Reshaping a minibinder against a bacterial toxin 50 domain protein

Our target was a bacterial toxin 50 domain-containing protein from Eubacteriales, possibly just one domain of it.

Target sequence: MPQISASTITKKIANGEYSLKLSQQQYDKHRNGTRDYERYKEQRERKGYGPQSRLLINKEESQEIIVKQSGTGIIKIRKDGSPTNIEQITCDRVIGEYYQKGKWVSTNKAAIHHGRRESHLVPIKGSNYD

Starting binder, a helical protein of 72 residues: NKIADDLLKQSSAIAQEFERTKGSKKVAKRVKKLIKEIKKALKKEKDPNAKLLLKNLIRYLKSELKEFGYRN

The two are predicted to dock like this:
């Protein structure tokens, strides 16, 4: 399995390529009950996908996790072996739910989507969830 | 790590206040002071995970200052 340590993320944060600031819009797209969440869900359903994962934590908690855990996880790798801007982490508590086979499943796993201006957190299904 | 986790909580609270006050000068001075405290803690810290957190905190707070036009 191709995996790369997130130490490259630390360098990009230090040189200003990646921001630690939480994206309000992206948080809302993953927060149940928001207008942005429902719009994104509808877009996904038109393409034949289920609803996107949803956060069970607030903006402040999401922001804290991004600051605390950026650079500690595993970088997601593209098919050609190149690294993405997505860092997979394990949190110390359940932070959200993903949709699978008609059910919402709790998870302590997340993806940090790093960006130059803002970053965001998406709950994910993880192979190590217990 | 108690010290790094406490500094995270302080950083979160002061960043929220800084944004709520739209980058007020009084809060900016407190952000700069907190950055100095975090740098001192970083020099003493031996745990790699705690050092990473403290480095991230410094970058985060500096970016908050820059967003509202301050230099640090």
């Amino acid at each position: 399995m191709p995996q790369i340590s997130a130490s490259t993320i630390t360098k990009k944060i230090a040189n200003g390529e990646y921001s630690l600031k939480l994206s309000q819009q992206q948080y809302d797209k993953h927060r149940n009950g928001t207008r942005d969440y429902e719009r994104y869900k509808e877009q996904r359903e038109r393409k034949g996908y289920g609803p996107q994962s949803r956060l069970l934590i607030n903006k402040e908690e999401s922001q804290e996790i991004i600051v605390k855990q950026s650079g500690t996880g595993i970088i997601k790798i593209r098919k050609d072996g190149s690294p993405t801007n997505i860092e997979q982490i394990t949190c110390d508590r359940v932070i959200g739910e993903y949709y699978q086979k008609g059910k919402w499943v709790s998870t302590n796993k997340a993806a940090i989507h790093h960006g130059r201006r803002e970053s965001h957190l998406v709950p994910i299904k993880g192979s190590n969830y217990d | 790590n108690k010290i790094a986790d406490d500094l995270l909580k302080q950083s979160s609270a002061i960043a929220q206040e800084f944004e709520r006050t739209k980058g007020s000068k009084k809060v900016a001075k407190r952000v700069k002071k907190l950055i100095k405290e975090i740098k001192k803690a970083l020099k003493k810290e031996k745990d790699p995970n705690a050092k990473l957190l403290l480095k991230n905190l410094i970058r985060y707070l500096k970016s908050e200052l820059k967003e509202f036009g301050y230099r640090n």

The site combined target helix residues, including I13, V67 and the charged E60, E64 and K68, with loops at L20–K21 and S70–T72. The binder faced it with helices 1 and 3. Every structure and binding effect here was computed, not measured. Each design was built on the incumbent, the best so far, and mutated positions always refer to the binder.

1. We began with K to R at position 9, Q to I at 16, L to I at 52 and L to Y at 53. The originals touched, respectively, target E64, E60, T10/G71 and V67/K68. These mutations were expected to leave affinity intact, and the incumbent stayed. Position 9 lost its salt bridge, 16 and 52 loosened, and 53 kept only target K68, suggesting some slack at these positions.

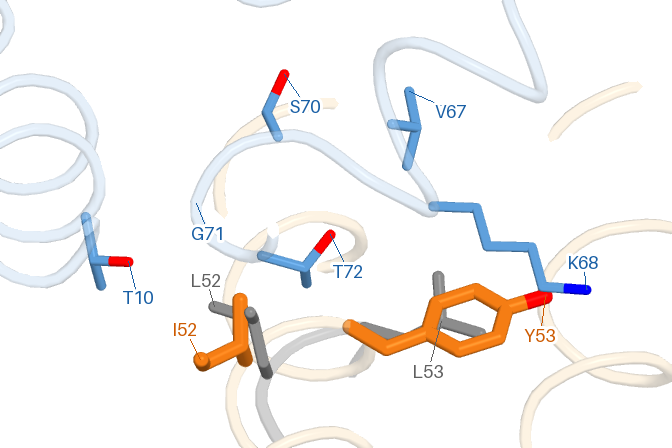
L to I at 52 and L to Y at 53 near target T10, V67, K68 and S70–T72, with old side chains gray, new ones orange and target residues blue. Dashes in these pictures mark polar contacts in a single prediction; the text follows the consensus of the predictions, so the two can differ.

2. Next came L to W at position 53, R to H at 59, E to Q at 64 and E to A at 67. The leucine lay against target V67/K68, the arginine against I13/A14, and both glutamates paired with K21. This was predicted to be a worse binder, and was dropped. The tryptophan hydrogen-bonded to the backbone of target K68 and the histidine preserved the arginine's contacts, but removing both negative charges beside K21 may have cost more.

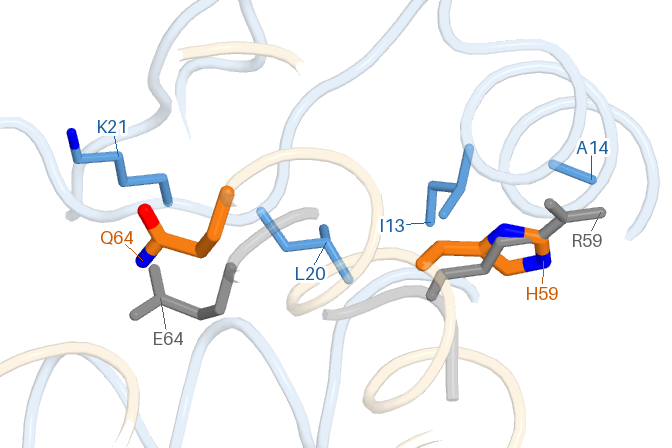
R to H at 59 and E to Q at 64 near target I13, A14, L20 and K21.

3. This design carried D to N at position 5, K to Q at 9, N to R at 56 and E to A at 67. Positions 5, 9 and 67 had formed salt bridges with target K68, E64 and K21, while the asparagine touched L20/V67 and hydrogen-bonded to the backbone of V67 and S70. The design was predicted to bind far less avidly than the incumbent. The arginine retained those backbone bonds and reached target T10, so the vanished salt bridges, or its bulk, may have been responsible.

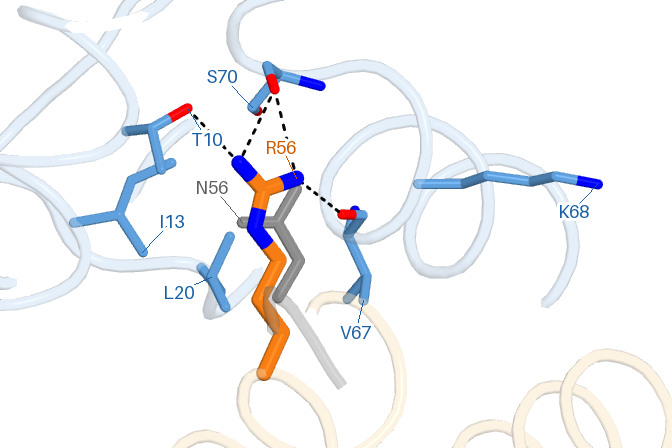
N to R at 56 near target T10, L20, V67 and S70.

4. We then tried L to V at position 57, R to M at 59, E to D at 64 and E to Q at 67, replacing contacts with target V67, I13/A14 and K21. Predicted affinity declined steeply. The binder adopted a different pose, with positions 64 and 67 hydrogen-bonding to target N58. Weakening several helix 3 contacts together plausibly unseated it.

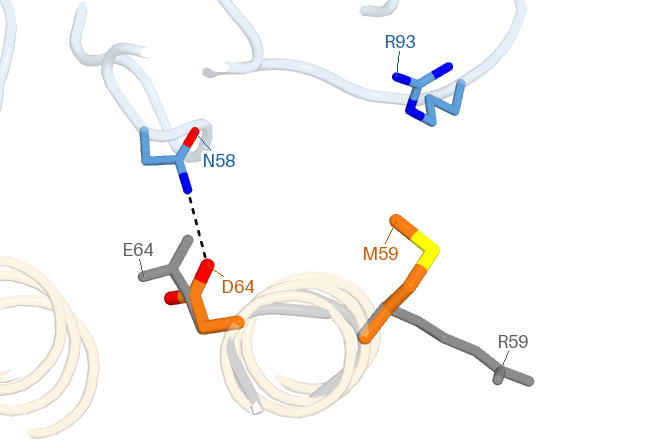
R to M at 59 and E to D at 64 near target N58 and R93, with the incumbent laid onto this design's pose.

5. Here the mutations were K to H at position 9 and S to V at 12, both touching target E64, plus L to V at 53 and N to S at 56, both touching target V67. They made the design bind much worse in the prediction. Valine 12 spread across target E60, Q63 and E64, but 53 and 56 scarcely reached the target. Serine was presumably too short for the backbone hydrogen bonds.

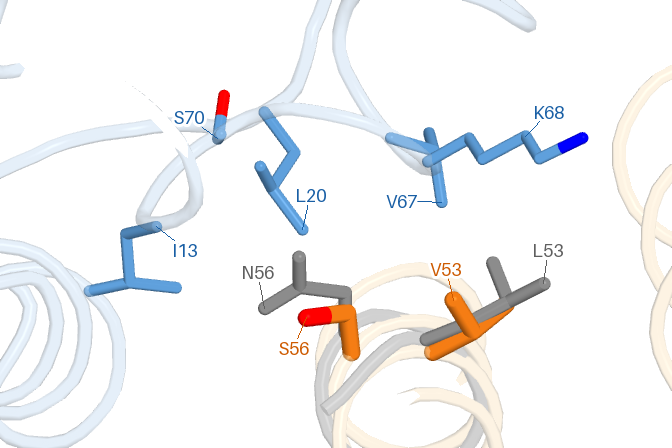
N to S at 56 and L to V at 53 near target L20, V67, K68 and S70.

6. This design paired S to V at position 12 with Y to F at 60. The serine had hydrogen-bonded to target E64, and the tyrosine rested on L20, Q63 and V67. The pair was expected to raise affinity, and became the incumbent. Phenylalanine kept the ring's contacts, valine covered target E60, Q63 and E64, and binder L8 reached target V67. Even polar side chains have greasy stems, and covering them probably outweighed losing the salt bridge from binder E64 to target K21.

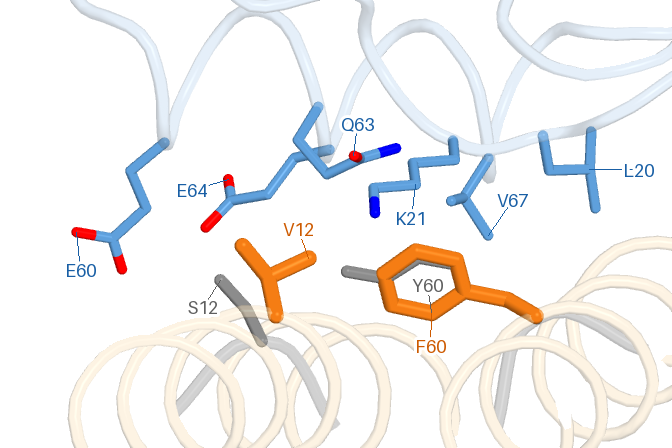
Y to F at 60 and S to V at 12 near target L20, E60, Q63, E64 and V67.

7. Next were L to Q at position 52, which now only grazed target T10 and S70–T72, and L to W at 57, which touched target V67. This was modelled as a much worse binder. No reliable complex emerged, so crowding by the tryptophan remained a guess.

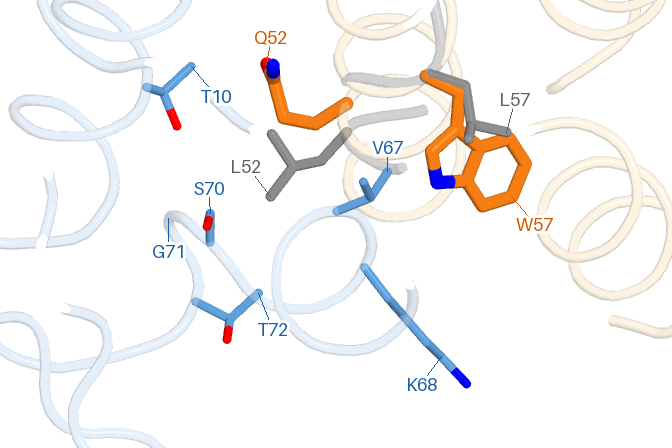
L to Q at 52 and L to W at 57 near target T10, V67 and S70–T72.

8. We tried L to I at position 57 and F to Y at 60, both neighbors of target V67. This design was expected to bind about as well as the incumbent, which stayed. Isoleucine made lighter contact, and tyrosine matched phenylalanine. The hydroxyl seemed unimportant, hinting that valine 12 had driven the earlier gain.

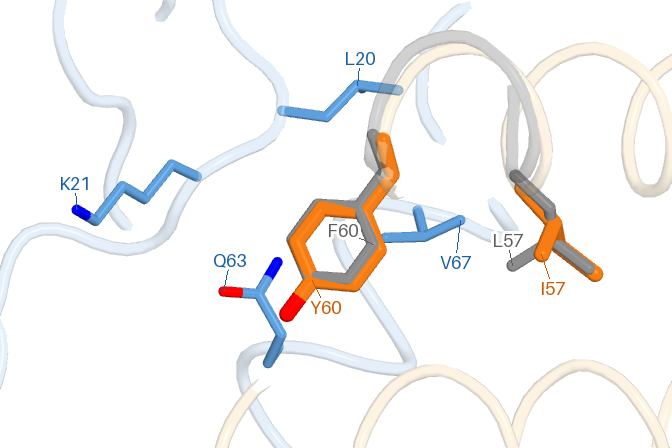
F to Y at 60 and L to I at 57 near target L20, Q63 and V67.

9. Then came K to G at position 9, V to F at 12, L to E at 52 and L to I at 53. The valine covered target E60/Q63/E64 and leucine 53 met V67/K68, while the others made glancing contacts. Predicted affinity fell sharply. Phenylalanine 12 shifted toward target V67, and binder N56 lost its bond to target S70. The large ring may have displaced the binder, and glycine may have weakened helix 1.

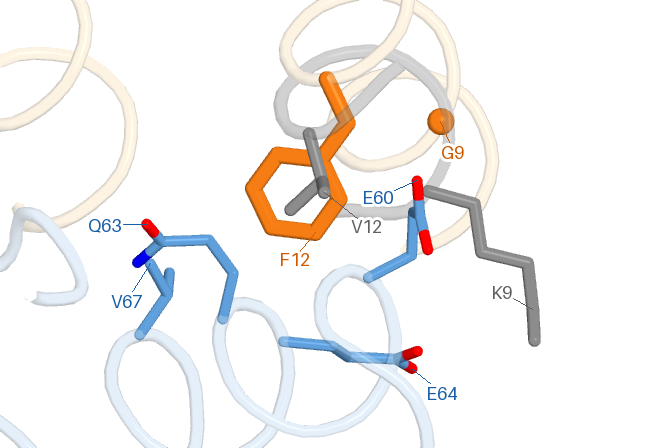
V to F at 12 and K to G at 9 near target E60, Q63, E64 and V67.

10. This design had V to N at position 12, over target E60/Q63/E64, and E to Y at 19, previously paired with target K21. In the model, these made binding much worse. Asparagine hardly met the valine's patch and tyrosine found no stable partner, so lost nonpolar cover and lost charge could both have contributed.

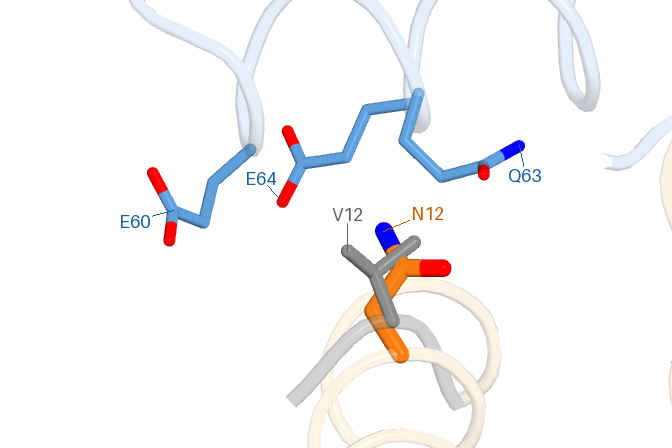
V to N at 12 near target E60, Q63 and E64.

11. We combined D to P at position 5, K to R at 9, N to L at 56 and E to K at 64. The aspartate had paired with target K68, the asparagine bonded to the target backbone, and the others brushed target E64 and K21. Affinity was expected to drop greatly. No dependable placement was found. Proline disrupts helices and leucine's side chain cannot hydrogen-bond, either of which could have mattered.

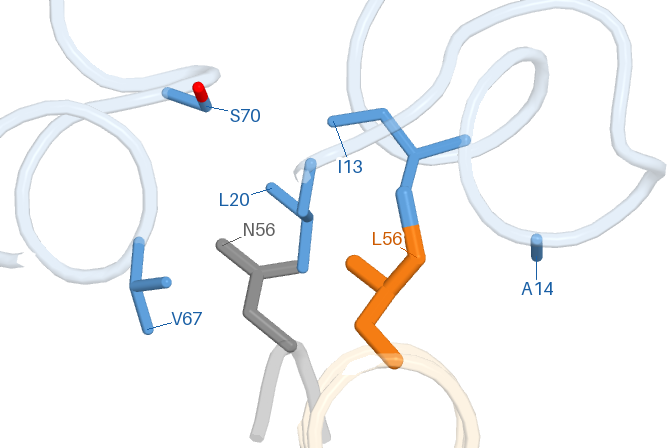
N to L at 56 near target L20, V67 and S70.

12. Next were A to V at position 15, K to D at 25, K to E at 39 and L to I at 53. Only the leucine had lasting contacts, with target V67/K68. This was computed to be a neutral change, and the incumbent stayed. Isoleucine kept only target K68 and the others remained off the interface, suggesting that 53 could spare its V67 contact.

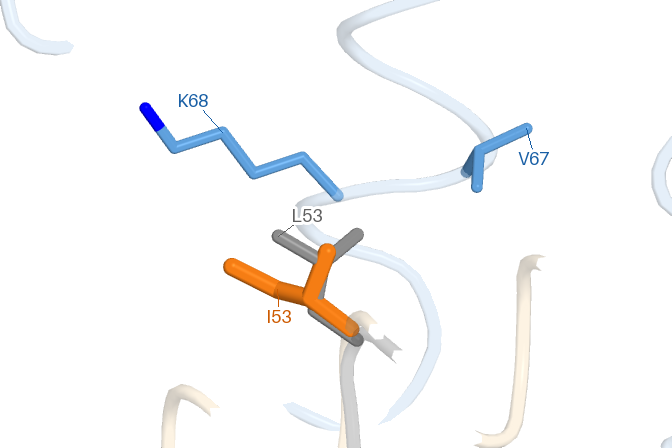
L to I at 53 near target V67 and K68.

13. Here we had L to I at position 52, R to K at 59, F to W at 60 and E to Q at 64. The arginine lay on target I13/A14 and the ring on L20/Q63/V67, while the others touched only lightly. The design was predicted to bind less avidly than the incumbent. Tryptophan kept the ring's partners, but binder V12 lost target E60 and Q63, as though the larger ring had nudged helix 1 away.

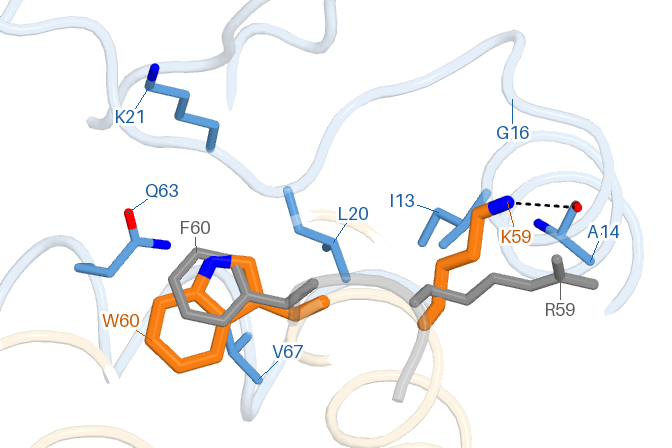
F to W at 60 and R to K at 59 near target I13, A14, L20, Q63 and V67.

14. This design took V to S at position 12 and F to Y at 60, restoring the starting residues along target Q63/E64. It added L to Q at 52, beside target T10, and N to Q at 56, the backbone-bonding position. Predicted affinity declined. Serine covered less than valine, and glutamine 56 bonded to target V67 but not S70, both plausible costs.

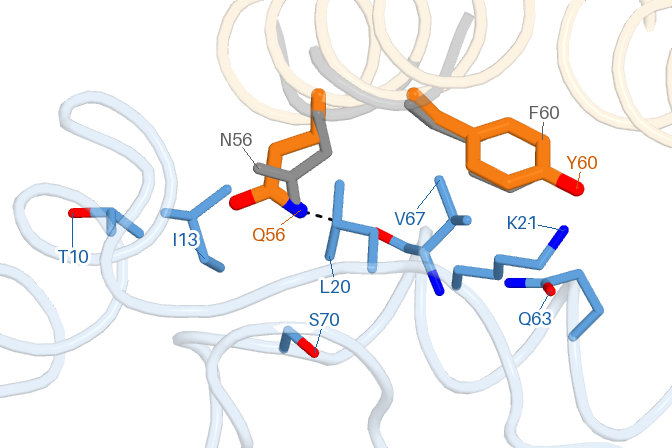
N to Q at 56 and F to Y at 60 near target I13, L20, Q63, V67 and S70.

15. Then came D to F at position 5, L to F at 52, F to K at 60 and E to Y at 67. These replaced salt bridges to target K68 and K21, a light loop contact, and the ring on target L20/Q63/V67. They made computed binding far worse. No trustworthy pose resulted, though a charged lysine would seem ill-suited to that largely nonpolar patch.

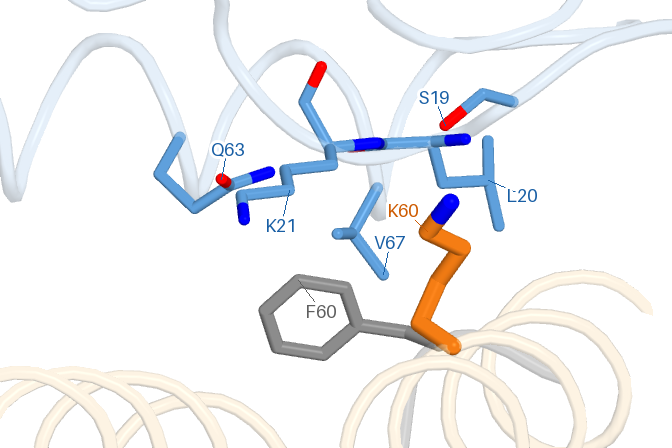
F to K at 60 near target L20, K21, Q63 and V67, with the design laid onto the incumbent's pose.

16. We tried E to Q at position 19, K to R at 22, L to H at 52 and R to Y at 59. The glutamate paired with target K21, the lysine had no steady partner, the leucine skimmed T10 and S70–T72, and the arginine lay on I13/A14. These mutations were expected to raise affinity, giving a new incumbent. Histidine hydrogen-bonded to the backbone of target S70 and settled against G71/T72, while tyrosine covered I13/A14. Either could have offset the lost salt bridge, but neither was tested alone.

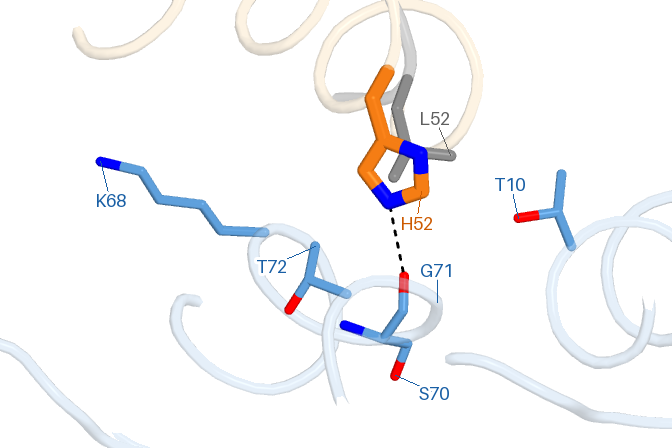
L to H at 52 near target T10, K68 and S70–T72.

That last design was the best overall, combining its own mutations with V12 and F60 from design 6.

Final sequence: NKIADDLLKQSVAIAQEFQRTRGSKKVAKRVKKLIKEIKKALKKEKDPNAKHLLKNLIYFLKSELKEFGYRN

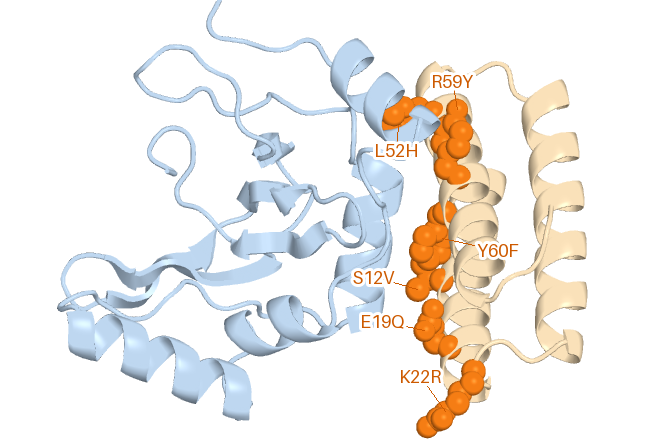
The final complex, with the target pale blue, the binder pale orange and side chains differing from the start as orange spheres.

So what did this target want? Mutations always came in groups, so the lessons are inferences. The predictions favored nonpolar cover around target L20 and V67, with phenylalanine or tyrosine at binder position 60 and leucines at 8, 53 and 57, the last two tolerating isoleucine. They favored a compact valine at 12 against the target's E60–E64 helix, and accepted tyrosine at 59 over I13/A14. Asparagine 56 and histidine 52 supplied hydrogen bonds to the target backbone, while binder D5, K9 and E67 paired with target K68, E64 and K21.

The predictions argued against replacing asparagine 56, against a polar or bulky residue at 12, against tryptophan at 57 or 60 and lysine at 60, and against stripping several salt bridges at once.